Substitutions in a nanobody directed at a Wohlfahrtiimonas tail fiber assembly protein

The binder covers a surface of the Wohlfahrtiimonas tail fiber assembly protein made up of β-strands, a neighbouring helix and nearby loops. All structures and effects described here are computational predictions for this interface, not measurements.

Target sequence: MKTKHFKDKNNNLFGIIIHKENAETWESEIQEDWTEITIEEARDIANPPLTQEELDAQKEAENQAFLASETRRTNDAITVLDDAIEFELATNEEMVQHKELRKYRLMLSRVPNQETWLLNPVWPICPEFFKPKE

Starting nanobody sequence: QVQLVETGGGLVQPGGSLRLSCAASGFTFSSATMGWARQVPGKGLEWVSYIYPGGTTAYQDSVKGRFTISRDNAKSTVYLQMNSLKPEDTAVYYCATLNYPGGSSAARVSWGQGTQVTVSS

Backbone model:
Amino acid sequence: MKTKHFKDKNNNLFGIIIHKENAETWESEIQEDWTEITIEEARDIANPPLTQEELDAQKEAENQAFLASETRRTNDAITVLDDAIEFELATNEEMVQHKELRKYRLMLSRVPNQETWLLNPVWPICPEFFKPKE
Amino acid sequence: QVQLVETGGGLVQPGGSLRLSCAASGFTFSSATMGWARQVPGKGLEWVSYIYPGGTTAYQDSVKGRFTISRDNAKSTVYLQMNSLKPEDTAVYYCATLNYPGGSSAARVSWGQGTQVTVSS
Repeated sequence: MKTKHFKDKNNNLFGIIIHKENAETWESEIQEDWTEITIEEARDIANPPLTQEELDAQKEAENQAFLASETRRTNDAITVLDDAIEFELATNEEMVQHKELRKYRLMLSRVPNQETWLLNPVWPICPEFFKPKE
Repeated sequence: QVQLVETGGGLVQPGGSLRLSCAASGFTFSSATMGWARQVPGKGLEWVSYIYPGGTTAYQDSVKGRFTISRDNAKSTVYLQMNSLKPEDTAVYYCATLNYPGGSSAARVSWGQGTQVTVSS
């Protein structure tokens, strides 16, 4: 399966699919104002790479969203365990988990204090029992 | 303006299945050839499959019998049903079209943004 890719001077993209019916004639379909390009060049012209500024902004937004989401998820889990402890229903395992989650929450709260925040934070290690299911 | 939007990518185990969709607008879908290409990590971009306006299909040898391209002209959508997925099918999958606008003999090409497919244990 073979396709040739071209552009004109205005970066309009063109293609010729080569098959048995045009194997000897496909070159005659090339227009005079076309330049042959690779398939990768064609994809990149159609989807230009983001600038460094755009990539950084996207990464910053992702980091803020992750911190907010992870903090909320952690708070919700601690609230349930707080109830279990208050009503004397917590197991020994739940007591250990409660302590680990409070430490994790504290470390999350300090992520915005890192000099590398907002773009390149160092995330605390999520407790193994608390990692999202795959 | 031509727009192509891919959906349906994700993580799947070897032997699993995914169905990719590409919603198209801004051109006469029923008269265009539609295709899927993929960028395998560390390798070049390669064509996977085409479907012609009349419904004739073509496939890369490595996906024949496992992948099925189809189109729904009423919805202006092309699909890629991927069965018996292997780790080597891991790639970003791009929708593309070869469109012959307004009596032109030149095929105009447009590309979508891509959707990630990951096949891993």

Numbering is sequential along each chain and follows no antibody scheme. The binder's CDR3 pairs with a target strand through backbone hydrogen bonds to Leu13 and Gly15, while CDR2 meets target Met1, Thr3 and Ile17. Framework residues Leu45, Trp47, Tyr94 and Trp111 lie against the target helix around Ile39 and Arg43. Each mutant is built on and compared with the template, the best design up to that point.

L98V is predicted to weaken binding to the target. Leu98 in CDR3 rests against target Ile17, whereas the valine mutant cannot be placed with confidence. The shorter side chain may fall short of this hydrophobic neighbour, and leucine is retained.

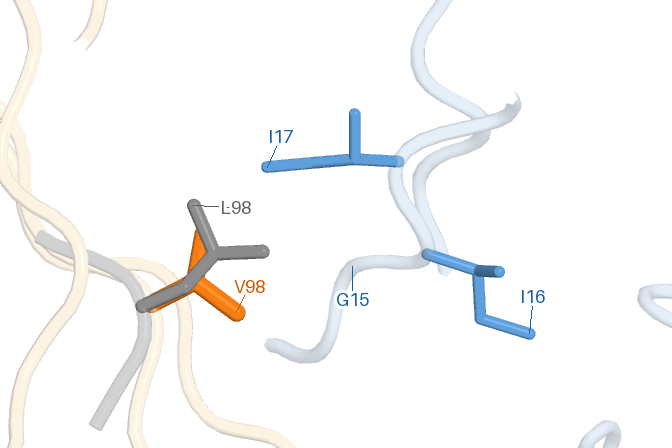
L98V overlaid on the template's pose near target Gly15, Ile16 and Ile17, with the old side chain gray, the new one orange and target residues blue. Only one of the repeated predictions is pictured each time, with dashes for its possible hydrogen bonds; the description keeps to bonds found in a majority of the models.

If the binder takes on Y50S, its modelled engagement with the target is severely impaired. Tyr50 in CDR2 lies against target Met1 and Ile17 and hydrogen-bonds to Thr3. No reliable pose emerges with serine, which keeps a hydroxyl but probably lacks the reach and nonpolar surface to replace the ring. Tyrosine stays.

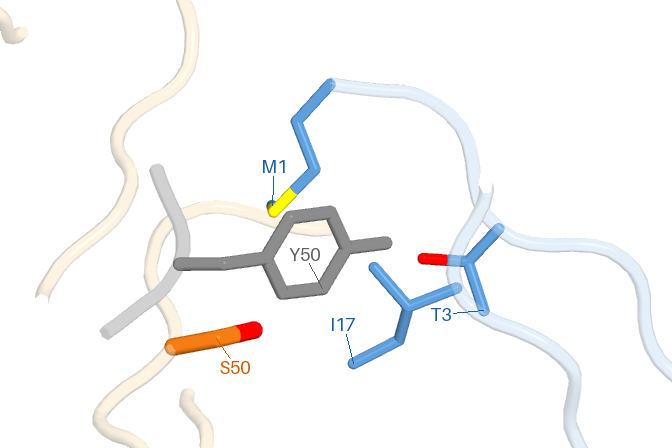
Y50S with target Met1, Thr3 and Ile17.

With A107T, the predicted affinity falls sharply. The backbone of binder Ala107 hydrogen-bonds to that of target Gly15, and the mutant's placement is uncertain. A larger, β-branched side chain may be hard to fit where the two main chains meet. The substitution is discarded.

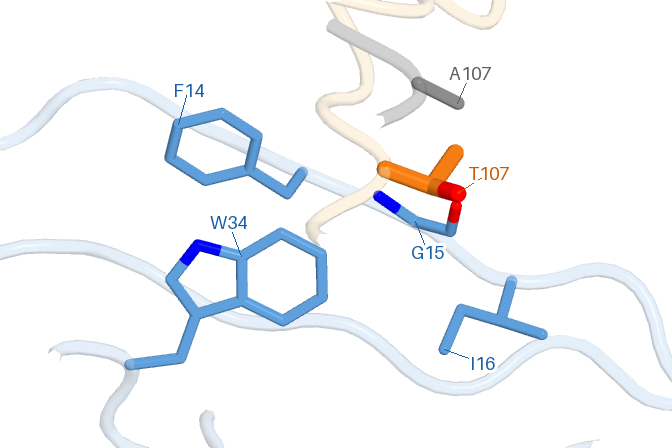
A107T overlaid on the template's pose, with target Phe14, Gly15, Ile16 and Trp34.

Once R108V is in the sequence, computed affinity is about the same. Binder Arg108 touches target Asn12 and Phe14 and hydrogen-bonds to Asn12. Valine keeps only the Phe14 contact, suggesting that the Asn12 interaction adds little. The template is unchanged.

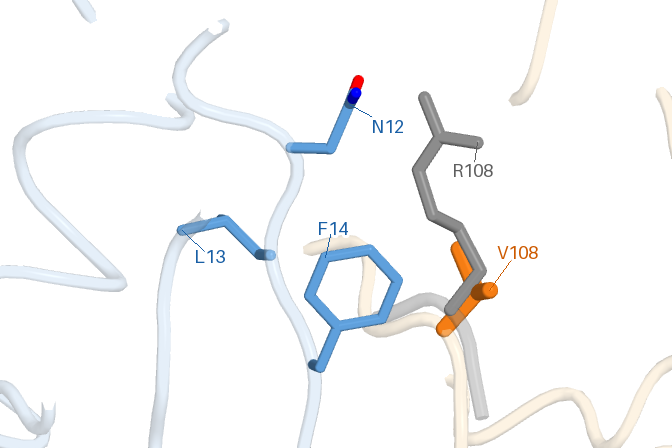
R108V beside target Asn12, Leu13 and Phe14.

For L98F, the prediction is a large improvement over the template. Where leucine reaches only target Ile17, phenylalanine spans Thr3, Gly15 and Ile17. Glycine has no side chain, so the ring plausibly fills a shallow space above Gly15, a reading consistent with the decline for the smaller valine. The gain comes although binder Gln39 loses its hydrogen bond to target Arg43 and binder Tyr52 its contact with Ile17. This mutant becomes the template.

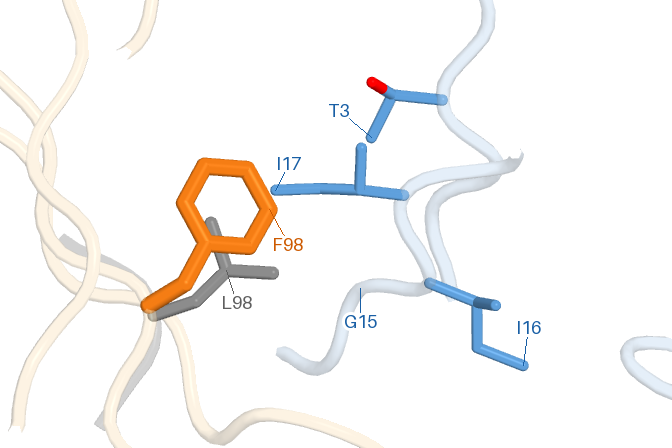
L98F with target Thr3, Gly15, Ile16 and Ile17.

S105T leaves predicted binding essentially unchanged. Ser105 in CDR3 only grazes target Glu29, and threonine makes no consistent contact, so the added methyl group appears to find no partner. Serine is kept.

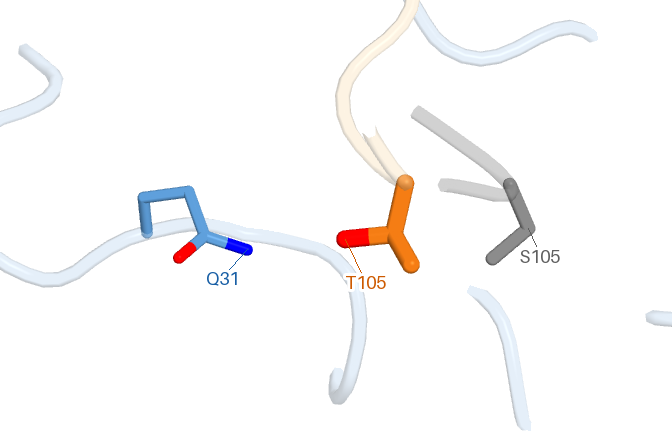
S105T near target Gln31, with the template overlaid on the mutant's pose.

If the binder takes on V109F, its engagement is expected to be greatly impaired. Binder Val109 sits against target Leu13 and Phe14 and pairs with the Leu13 backbone. Phenylalanine preserves these interactions and also reaches target His5. Elsewhere, binder Thr33, Gln39 and Trp47 gain contacts with target Ile17, Arg43 and Thr3, respectively, while binder Trp111 loses target Ala42. The added contacts do not explain the decline, though the bulky ring may disturb how the binder is seated. Valine remains.

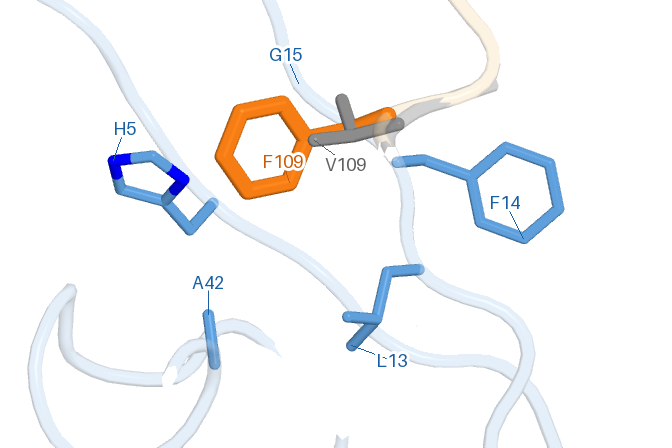
V109F among target His5, Leu13, Phe14, Gly15 and Ala42.

With R108L, the modelled affinity stays about where it was. Like valine at this position, leucine gives up target Asn12 and still touches Phe14, whose ring suits an aliphatic neighbour. The substitution is not carried forward.

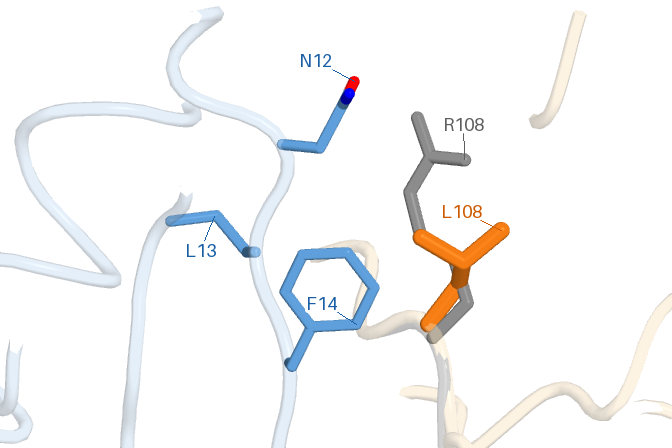
R108L beside target Asn12, Leu13 and Phe14.

Once Y59G is in the sequence, predicted affinity is little changed. Tyrosine and glycine at this CDR2 position both merely brush target Met1, so the ring seems peripheral to the interface. Binder Gln39 regains its hydrogen bond to target Arg43 without evident benefit, and the template stands.

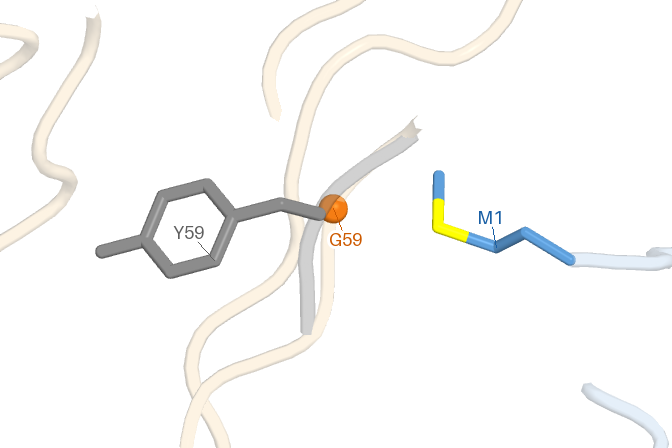
Y59G near target Met1.

For V109W, the computed result is a steep decline from the template. Valine fits against target Leu13 and Phe14, but the tryptophan mutant has no dependable binding arrangement. The indole may be too large to allow the backbone pairing with Leu13, and it is not adopted.

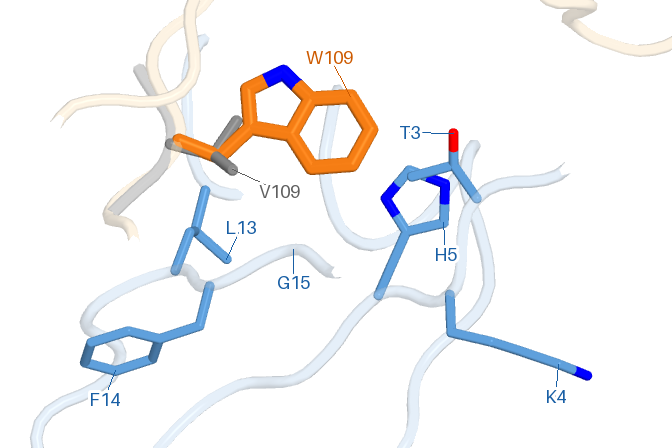
V109W with target Thr3, Lys4, His5, Leu13, Phe14 and Gly15.

V109Y weakens predicted binding to the target. Tyrosine retains valine's interactions, adds contacts with target His5 and Gly15, and hydrogen-bonds to His5, while binder Trp111 again loses target Ala42. The new bond may explain why the penalty is milder than with phenylalanine, but all three aromatic residues appear too bulky here. The template keeps Val109.

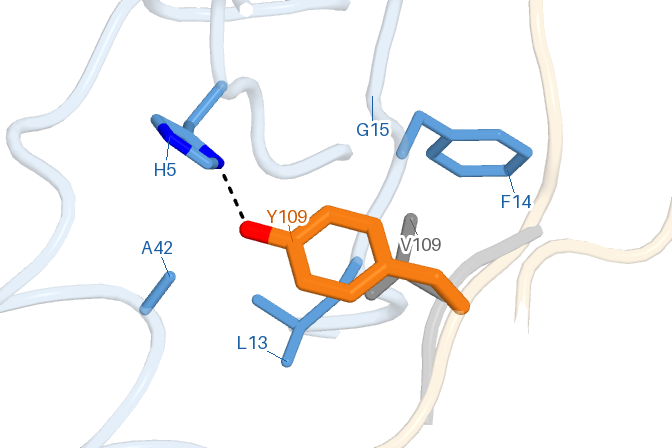
V109Y among target His5, Leu13, Phe14, Gly15 and Ala42.

If the binder takes on P101L, its engagement is predicted to be enhanced. Pro101 in CDR3 has no persistent contact with the target, whereas leucine settles against the aromatic side chains of target Phe14 and Trp34. Binder Ser105 also gains a hydrogen bond to target Asn22 and a backbone hydrogen bond to Glu29. The benefit could come from covering these rings, from freeing the loop of proline's constraint, or from both. P101L joins L98F in the template.

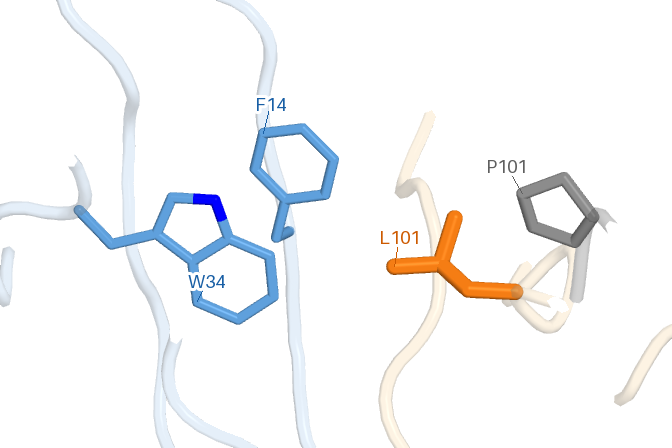
P101L with target Phe14 and Trp34.

With R108E, the computed affinity holds roughly level. Glutamate loses arginine's interactions with target Asn12 but stays against Phe14. Tolerance of the reversed charge suggests that electrostatics matter little at this position. Arginine is retained.

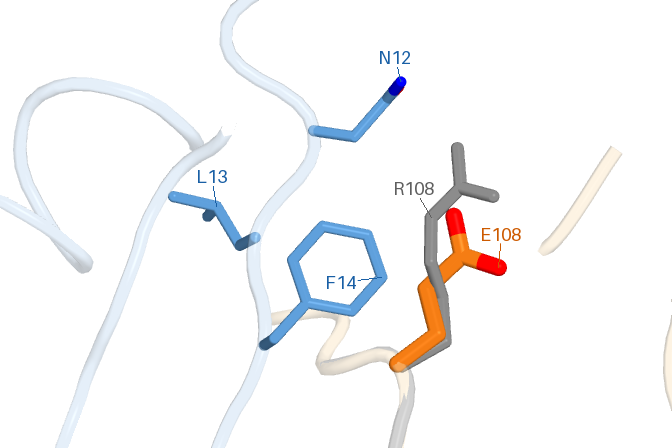
R108E beside target Asn12, Leu13 and Phe14.

Once S105D is in the sequence, affinity is expected to be much the same. In this template, Ser105 hydrogen-bonds to target Asn22 and Glu29. Aspartate keeps the Asn22 bond and the backbone bond to Glu29, but loses the other Glu29 bond and brings a negative charge near that carboxylate. A new hydrogen bond from binder Ser104 to Glu29 may offset the cost. The template does not change.

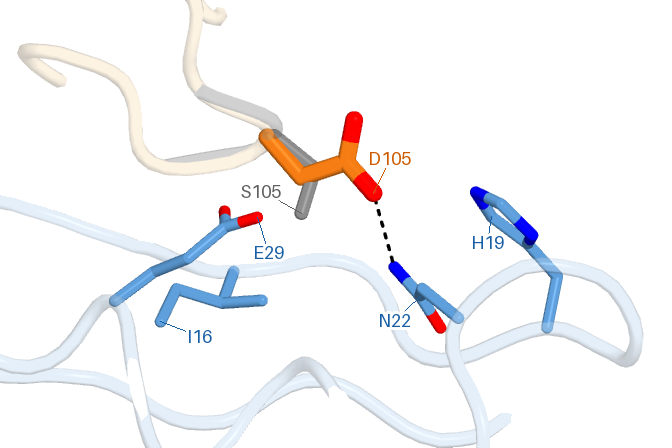
S105D with target Ile16, His19, Asn22 and Glu29.

For R108Y, the prediction shows no real departure from the template. Tyrosine touches target Phe14 and lets go of Asn12, as the other replacements here do. Its ring offers no apparent advantage, and the substitution is set aside.

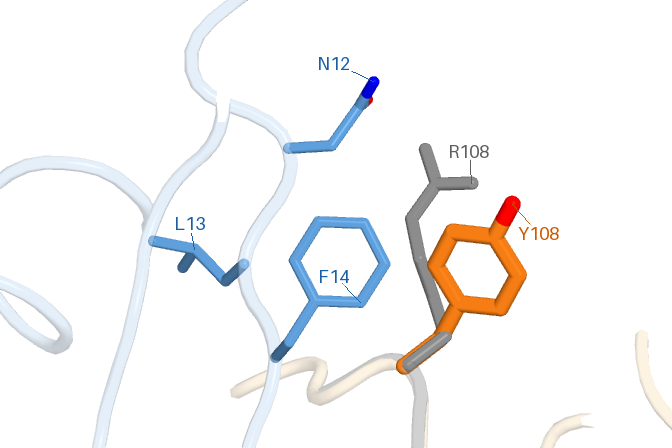
R108Y beside target Asn12, Leu13 and Phe14.

S104G leaves modelled binding about unchanged. Both serine and glycine make only glancing contact with target Glu29. Binder Ala106 gains a backbone hydrogen bond to Glu29 as binder Ser105 loses a bond to it, an exchange that may roughly balance. Ser104 is kept.

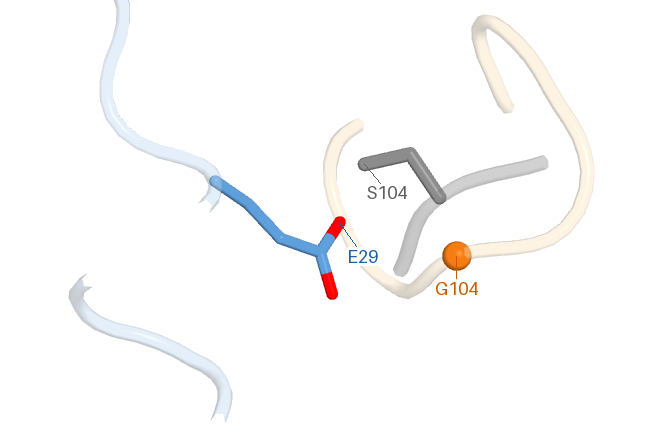
S104G near target Glu29.

The best design overall is L98F+P101L, which has a confidently modelled interface and is predicted to bind far better than the starting nanobody.

Final sequence: QVQLVETGGGLVQPGGSLRLSCAASGFTFSSATMGWARQVPGKGLEWVSYIYPGGTTAYQDSVKGRFTISRDNAKSTVYLQMNSLKPEDTAVYYCATFNYLGGSSAARVSWGQGTQVTVSS

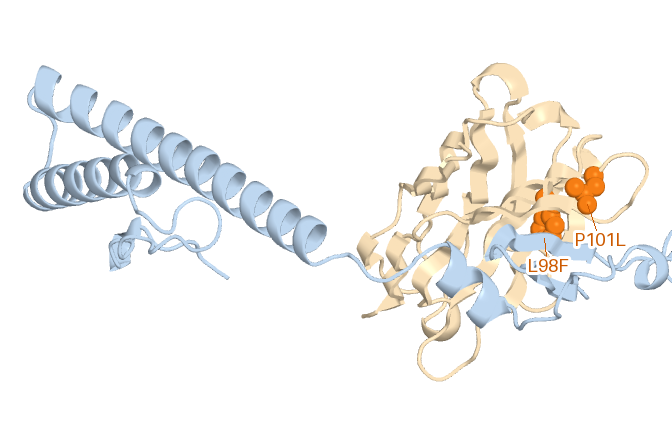
The L98F+P101L complex, with the target pale blue, the binder pale orange and the substituted side chains as orange spheres.

The predictions favor a binder that covers the target's strand surface with well-fitted hydrophobic side chains: phenylalanine at position 98 over target Thr3, Gly15 and Ile17, leucine at 101 against target Phe14 and Trp34, and tyrosine at 50 for both packing and a hydrogen bond. Where CDR3 pairs with the target backbone, they favor the compact Ala107 and Val109. Framework Leu45, Trp47, Tyr94 and Trp111 cover the target helix, although no mutant tests their contribution.

Binder position 108 accepts varied side chains, all of which touch target Phe14, and the substitutions tried at 59, 104 and 105 make little difference. The changes to avoid, by these predictions, are smaller side chains at 50 or 98, threonine at 107, and aromatic rings at 109, even when those rings add contacts.